User: How does this starting nanobody sit on its target, a bacterial DUF2344 domain-containing protein?

Target: MGQVKYTYRFDFAKGGPSIYISHLDLLRLLGRAARRAELPVVLTEGFHPRMKIKLFRAVKLGVEADCETGEIVLKERRNENDIRKSWQKELPAGIVIQRLTFIP

Starting design: QVKLQQSGGGLVQPGGSLRLSCAASESITAFNTMGWYRQAPGNQRELVATIDIFGRTKYADSVKGRFTISRDNAKNTVYLQMNNLEPGDTAVYYCNLGRYLGGKPVGEYWGQGTQVTVSS

Predicted structure:
């Protein structure tokens, strides 16, 4: 049987103390924070699996971004506010998860 | 629909202080802009103070050094501390929270207003 996947869109901001984080470093940081938050993120297939987290737009080093969106894919349905709170707890200052929305 | 409940305000003598509160019905982290406006009778509504999602503040020149905007994410509340009040600060004060998506405003919400009166 195929694995059920639960996609959430999230809105986020990068700035303040985190203004000098590059796009790739931000993706890595988001993934590590999701793991520390014990979010059941779906992994990509292959020899080097990566967490299924994507940003809809590249976030540039040294540039503030406060209207950005991304997607995170979980193996289990979870309450949107619980995801936001637990994920935010593991993120540094200047990376703000503004809201999450389940995408049916 | 997001609801904003204001509290605080009232009558105070010149030189006095008041603290205004604006409690939101959902998390204030969902808003890109948060601010206070005021309107005296017969006048246009004017910006008093703003705070952005990173905590940076801006103030109207007339209130700089006297007013402080702040927020408490755990309580979903935005505050305006008003010190050294002057008769010219007399107005109805409104909190305003705004949300943008893709750079366009998609939501703007106003509190019900709180009267502040500075008089001897």

Advisor: The prediction gives it no reliable position on the target. Every structure and outcome here is computed, not measured in an experiment. Residues are numbered sequentially along each chain, without an antibody scheme.

User: Each trial builds on the best design so far. Weaker or stronger: the binder with I28L and T29K?

Advisor: Weaker, as predicted. These CDR1 swaps reshape a hydrophobic side chain and add a positive charge. Neither design docks convincingly, so contacts cannot explain the drop.

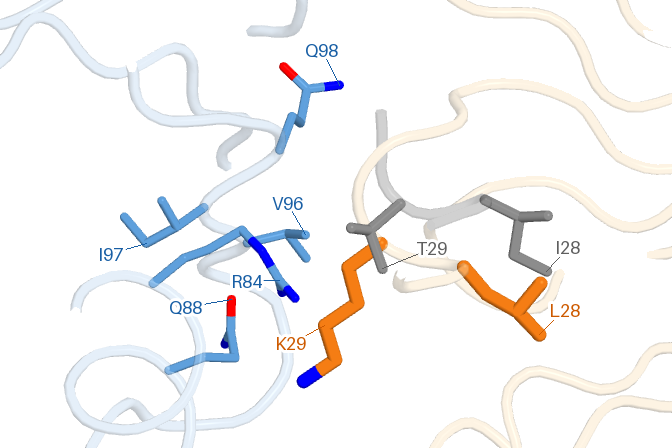
T29K and I28L, with old side chains gray, new ones orange, and target R84, Q88 and V96 to Q98 blue. Here and below, any dashes link polar atoms that lie close in one sampled model; the text counts only contacts that most of the models share.

User: What do N32Q and F54L do to recognition of the target?

Advisor: Predicted recognition suffers. A CDR1 amide lengthens and CDR2 loses an aromatic ring, but there is still no dependable interface to interpret.

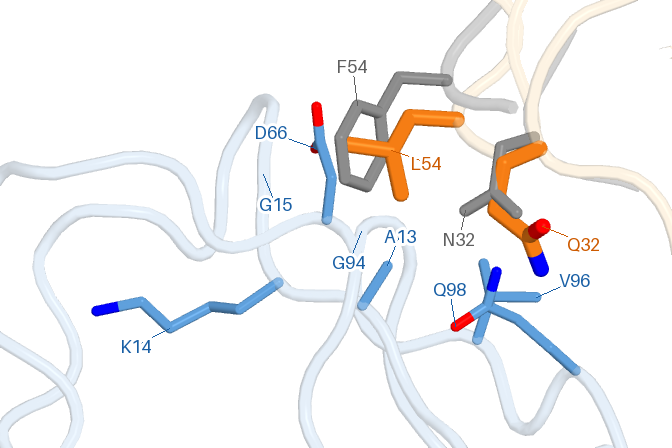
F54L and N32Q, with target residues including A13, D66 and V96.

User: Does the T29Y, R56N variant gain or lose affinity?

Advisor: It loses predicted affinity. Adding a ring to CDR1 and removing a positive charge from CDR2 leaves the placement unresolved.

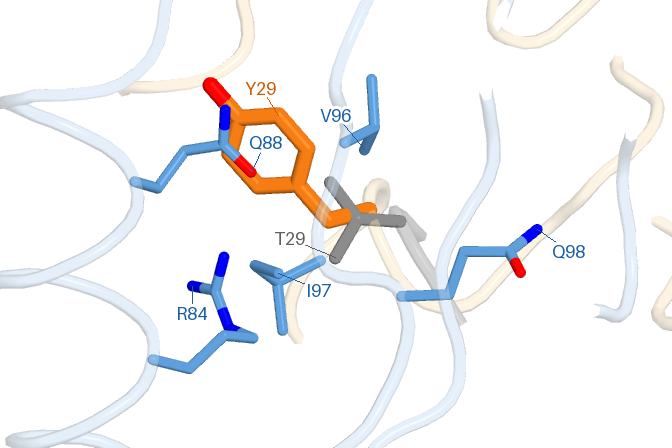
T29Y, with target R84, Q88 and V96 to Q98.

User: How's binding affected by A30H and G103Y?

Advisor: Negatively, in the prediction. Small residues in CDR1 and CDR3 become bulky, and again no clear binding mode emerges. The start remains the best design so far.

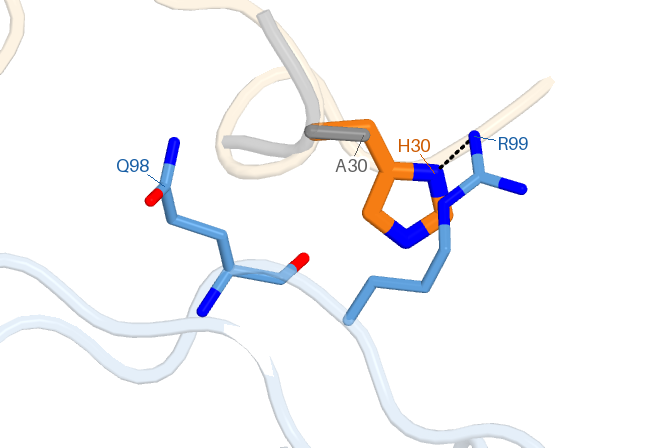
A30H, with target Q98 and R99.

User: Could T29D, L101S and G107E cost the binder some grip?

Advisor: No, the modelled grip tightens greatly, and the binder now has a defined position. In CDR1, D29 rests against target V96, on a strand. In CDR3, the small S101 meets target C67, on a loop, while E107 forms a salt bridge with target R99.

Added acids plausibly suit this arginine-bearing surface, though no swap can be credited alone. All three carry forward.

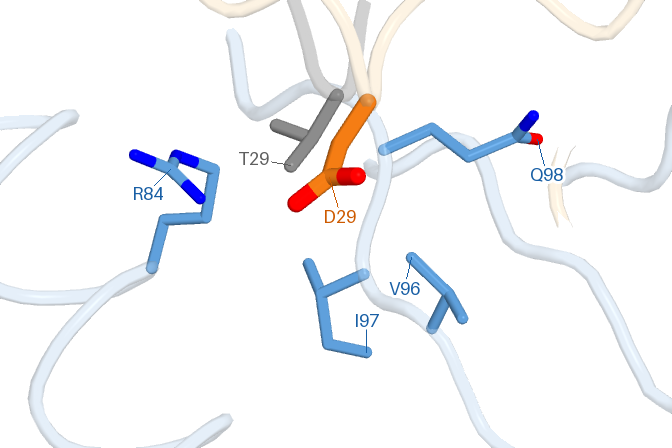
T29D, with target R84 and V96 to Q98.

User: Weaker or stronger with G98H and Y100T?

Advisor: Much stronger, by prediction, and both CDR3 swaps are kept. Y100 only grazes target D66 and C67, whereas the shorter T100 hydrogen-bonds to D66. Binder position 98 makes no lasting contact either way.

Elsewhere, binder S27 gains a hydrogen bond and D29 a salt bridge to R84 on a target helix, and binder F54 settles against target V96. Binder N32 stops packing against target D66, and binder R99 lets go of target C67 and Q98. The altered loop may let the whole binder seat better.

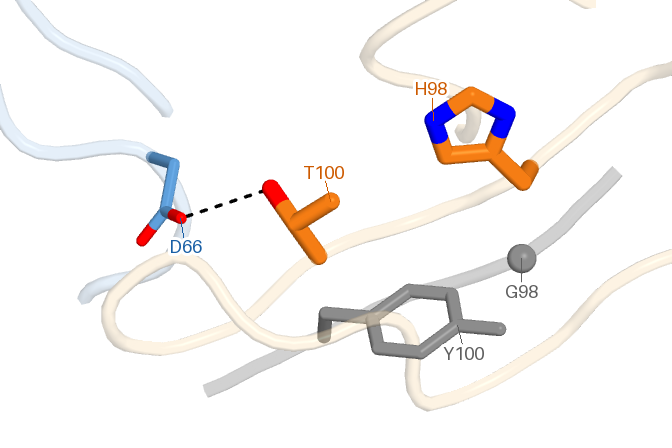
Y100T and G98H, with target D66.

User: How do A30K and G103S affect recognition?

Advisor: Predicted recognition suffers badly. Beforehand, binder A30 touches target R99, and the backbone of binder G103 hydrogen-bonds to target D66. Afterwards, the docking is uncertain. Lysine may repel the arginine, or serine may hinder a turn that needs glycine's flexibility.

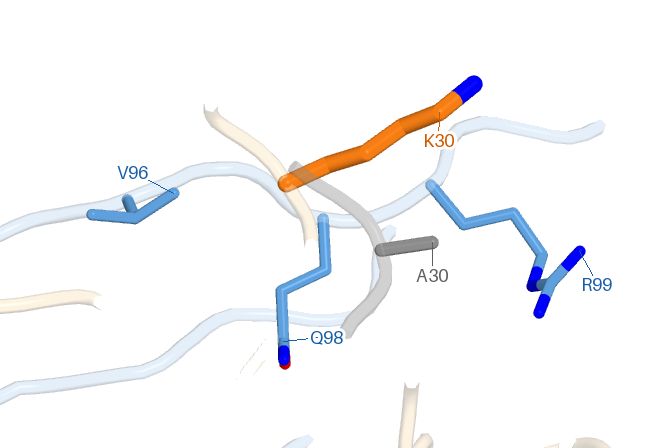
A30K, with target V96, Q98 and R99.

User: Tell me whether S27L, S101A and G103L gain or lose affinity.

Advisor: Together they lose much of the predicted affinity, and the placement becomes unreliable. Leucine cannot reproduce the side-chain hydrogen bond from S27 to target R84, and the other swaps alter residues facing target C67 and D66. Any of them could contribute.

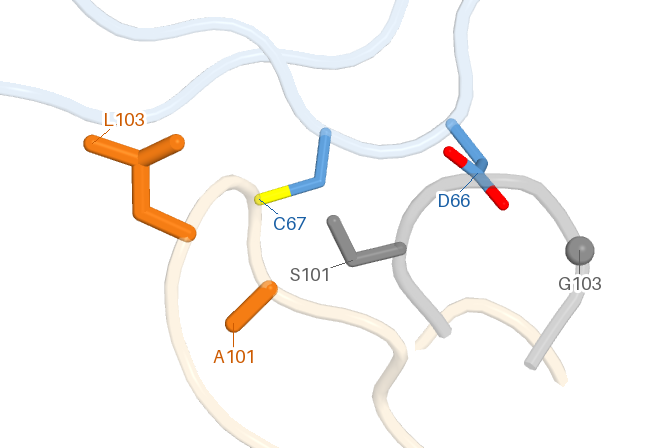
G103L and S101A laid onto the earlier pose, with target D66 and C67.

User: How's binding affected by I53P and G103Q?

Advisor: Very negatively, as modelled, with no settled arrangement left. I53 in CDR2 normally lies against target strand residues A13, V96 and Q98. Proline may distort that loop, while glutamine may disturb CDR3's backbone bond to target D66.

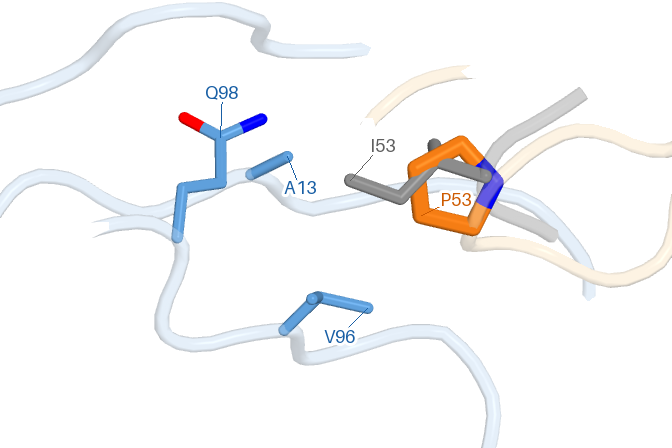
I53P, with target A13, V96 and Q98.

User: Could A30L and E107Y cost some grip?

Advisor: Yes, the predicted grip loosens sharply. L30 still touches target R99, but Y107 offers that arginine a hydrogen bond in place of a salt bridge. Binder E26 loses its own bridge to it, and binder S27 and N32 lose hydrogen bonds to target R84 and the D66 backbone, respectively. Lost charge pairing and added bulk are both plausible causes.

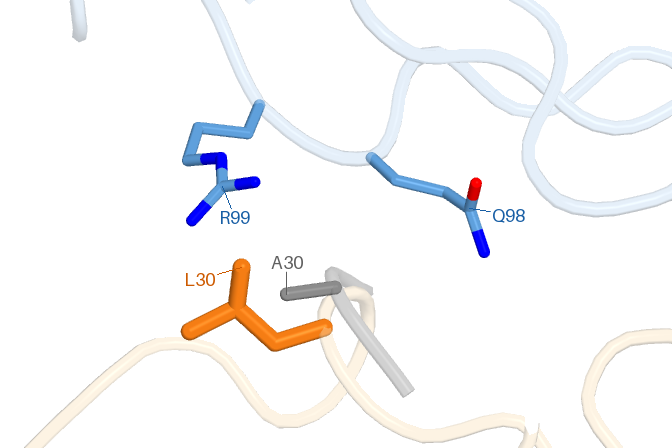
A30L, with target Q98 and R99.

User: Weaker or stronger with I28L and P105V?

Advisor: Stronger, in the prediction, and both join the best design so far. Neither position, in CDR1 and CDR3 respectively, steadily touches the target before or after. Binder R99 does gain packing against target R99, so an indirect effect on loop shape is possible. I28L also appears in the losing first trial, with a different partner and background, so its own contribution is unclear.

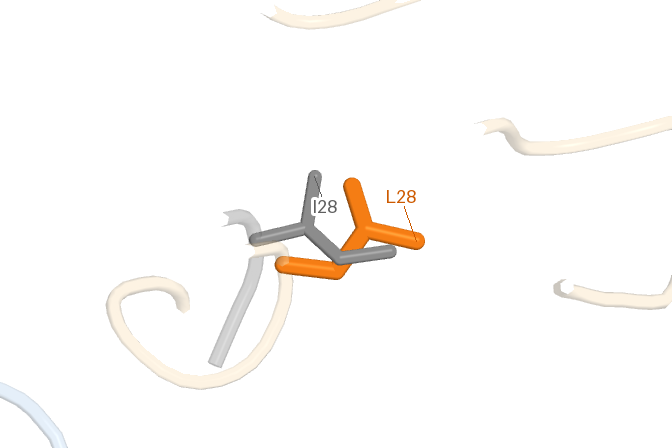
I28L, with no target residue near enough to draw.

User: Help me understand the effect of D29K and S101L on recognition.

Advisor: Computed recognition suffers greatly. K29 touches target Q88 and V96, but the salt bridge to target R84 is gone, as are binder S27's hydrogen bond and the packing between the two R99 residues. L101 still meets target C67. Reversing the charge beside an arginine seems the likelier cause, though it is not isolated.

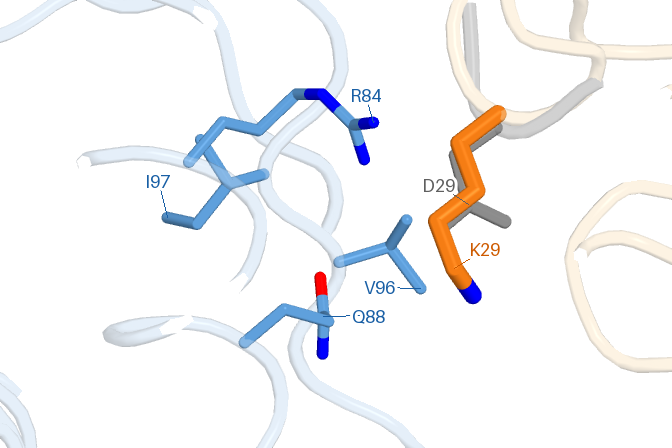
D29K, with target R84, Q88, V96 and I97.

User: Does the D29L, G103Y variant gain or lose affinity?

Advisor: It loses predicted affinity heavily and no longer docks clearly. Leucine has no charge to pair with target R84, and tyrosine may crowd the turn beside target D66.

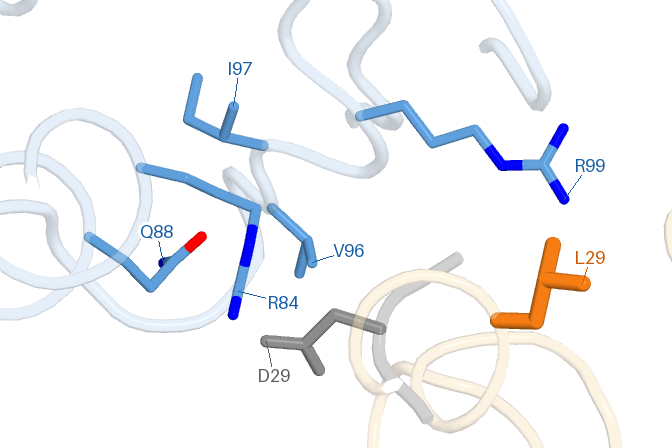
D29L laid onto the earlier pose, with target residues including R84 and V96.

User: How's binding affected by D29T, S101L and E107G?

Advisor: Very negatively, by prediction. T29 hydrogen-bonds to target R84 and the backbone of I97 and Q98, and touches V96 and Q98. L101 stays against target C67.

However, binder positions 26, 29 and 107 all lose their salt bridges, while A30 leaves target R99 and F54 leaves target E64. The new neutral contacts apparently cannot make up for these losses.

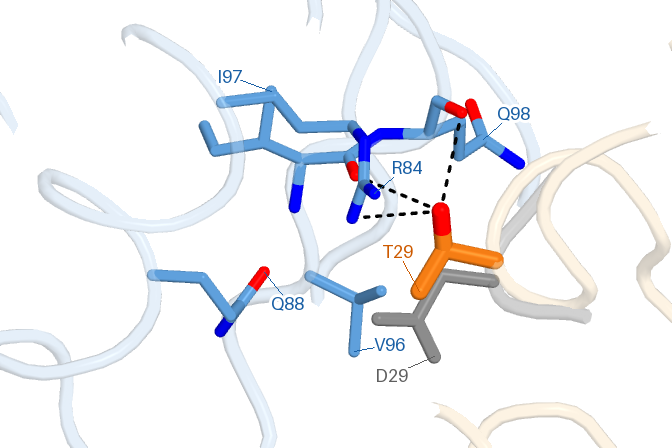
D29T, with target R84, Q88 and V96 to Q98.

User: Could E26V, S101G and G102R cost some grip?

Advisor: Yes, the modelled grip loosens. V26 gives up the salt bridge to target R99, and G101 only brushes target D66 and C67. R102 keeps the backbone bond to D66 but brings a positive charge near target R57, which may repel it. Binder S27, A30 and F54 also lose contact with target R84, R99 and E64, respectively.

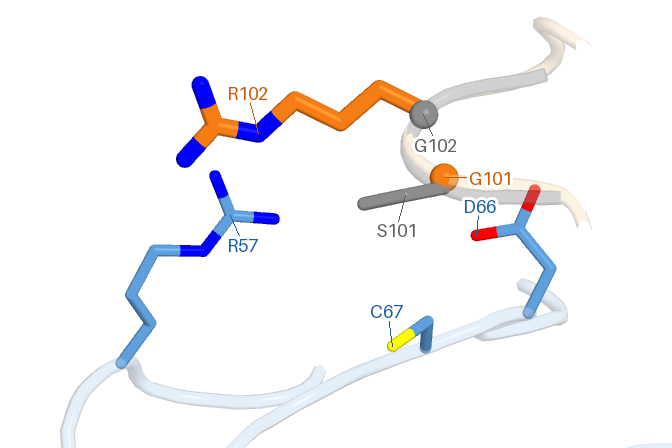
G102R and S101G, with target R57, D66 and C67.

User: Weaker or stronger with F54K and R56H?

Advisor: Far weaker, as predicted, with no trustworthy placement. In CDR2, F54 nestles among target A13, K14, G15, G16, E64, G94 and V96, and R56 forms a salt bridge with target E64. A flat ring probably suits this glycine-rich patch better than lysine does, and the mostly neutral histidine is a poor substitute for arginine's charge.

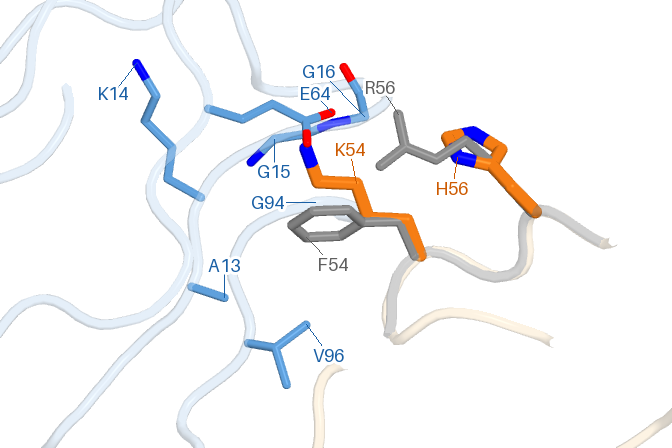
F54K and R56H laid onto the earlier pose, with target A13 to G16, E64, G94 and V96.

User: What happens to recognition with D29S, I53E and F54V?

Advisor: It suffers severely in the prediction, and the binder's position becomes doubtful. Serine removes the charge facing target R84, glutamate puts one by the nonpolar target A13 and V96, and valine covers less surface than phenylalanine. Their shares cannot be separated.

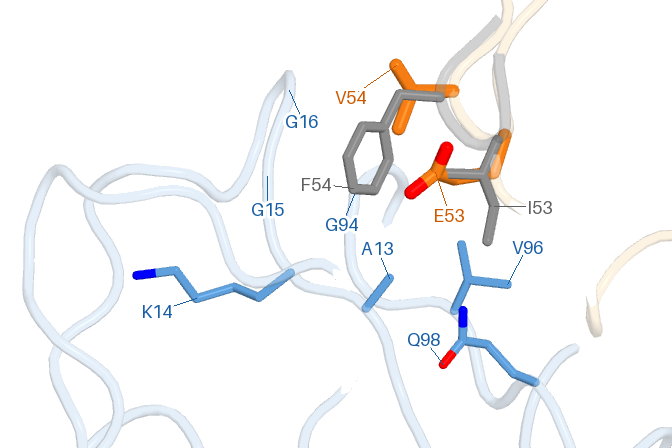
F54V and I53E laid onto the earlier pose, with target A13 to G16, G94, V96 and Q98.

User: Does affinity rise or fall with S27W, R99N and G103N?

Advisor: Predicted affinity falls steeply. W27 leans on target R84 without serine's hydrogen bond. Binder N99 hydrogen-bonds to target Q98, giving up arginine's salt bridge with target D11 and its packing against target R99. N103 loses hold of target D66. Binder D29 also loses its bridge to target R84, and F54 slips from target G16 and E64, suggesting widespread disruption.

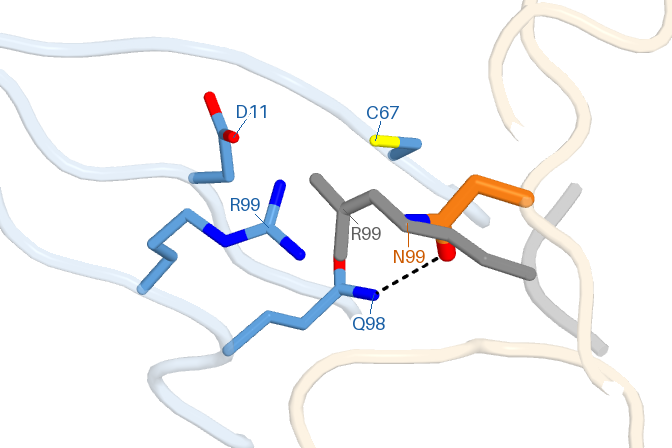
Binder R99N, with target D11, C67, Q98 and R99.

User: How's binding affected by S27D and R99N?

Advisor: Very negatively, as computed, despite new contacts. D27 forms a salt bridge with target R84, N99 meets target C67 and Q98, and binder N32, T100 and S101 gain contacts at target D66 or C67.

But the bridge to target D11 disappears, binder D29 loses target R84 and V96, and F54 loses target G16. D27 may simply displace D29, and the D11 pairing may be worth more than relieving the like charges of the two R99 residues.

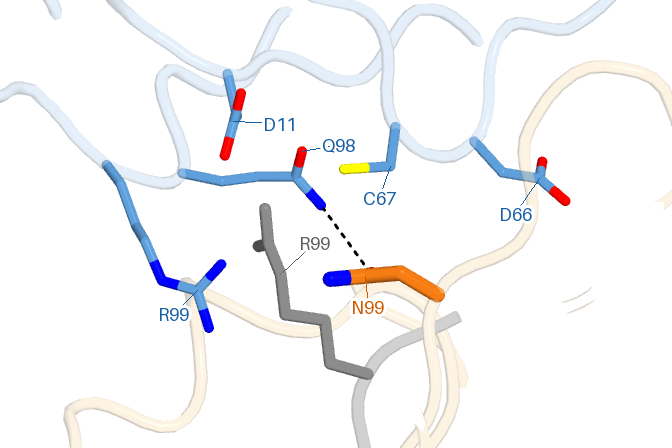
Binder R99N, with target D11, D66, C67, Q98 and R99.

User: Which design is best overall?

Advisor: The one carrying I28L, T29D, G98H, Y100T, L101S, P105V and G107E. It has a confidently modelled interface and is predicted to bind far better than the start.

Final design: QVKLQQSGGGLVQPGGSLRLSCAASESLDAFNTMGWYRQAPGNQRELVATIDIFGRTKYADSVKGRFTISRDNAKNTVYLQMNNLEPGDTAVYYCNLHRTSGGKVVEEYWGQGTQVTVSS

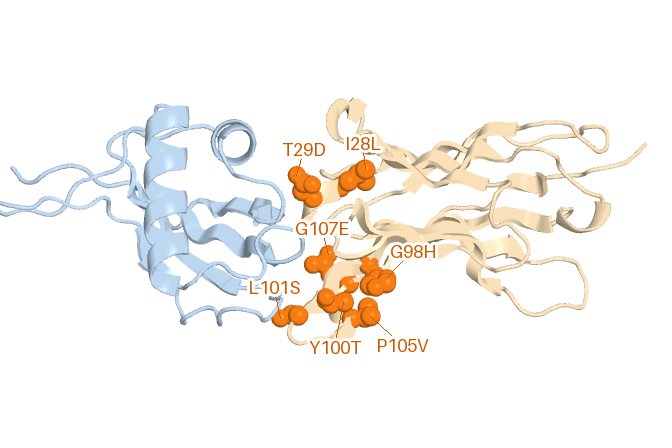
The final complex, with the target pale blue, the binder pale orange, and side chains that differ from the start as orange spheres.

User: What does this target want from a binder?

Advisor: The swaps come in groups, so individual preferences are inferred, but the predictions favor matched charges around a hydrophobic centre. Binder acids E26 and E107 pair with target R99, and D29 pairs with target R84, supported by the hydroxyl of binder S27. Binder arginines R56 and R99 pair with target E64 and D11. At the centre, the binder's aliphatic I53 and aromatic F54 cover the patch around target A13 and V96.

At the target's D66 and C67 loop, the predictions favor compact polar binder residues, N32, T100 and S101, with G102 and G103 supplying backbone hydrogen bonds. They disfavor variants that add bulk at binder positions 30 or 103, put charge at 53 or 54, or give up established salt bridges, even when other contacts appear in exchange.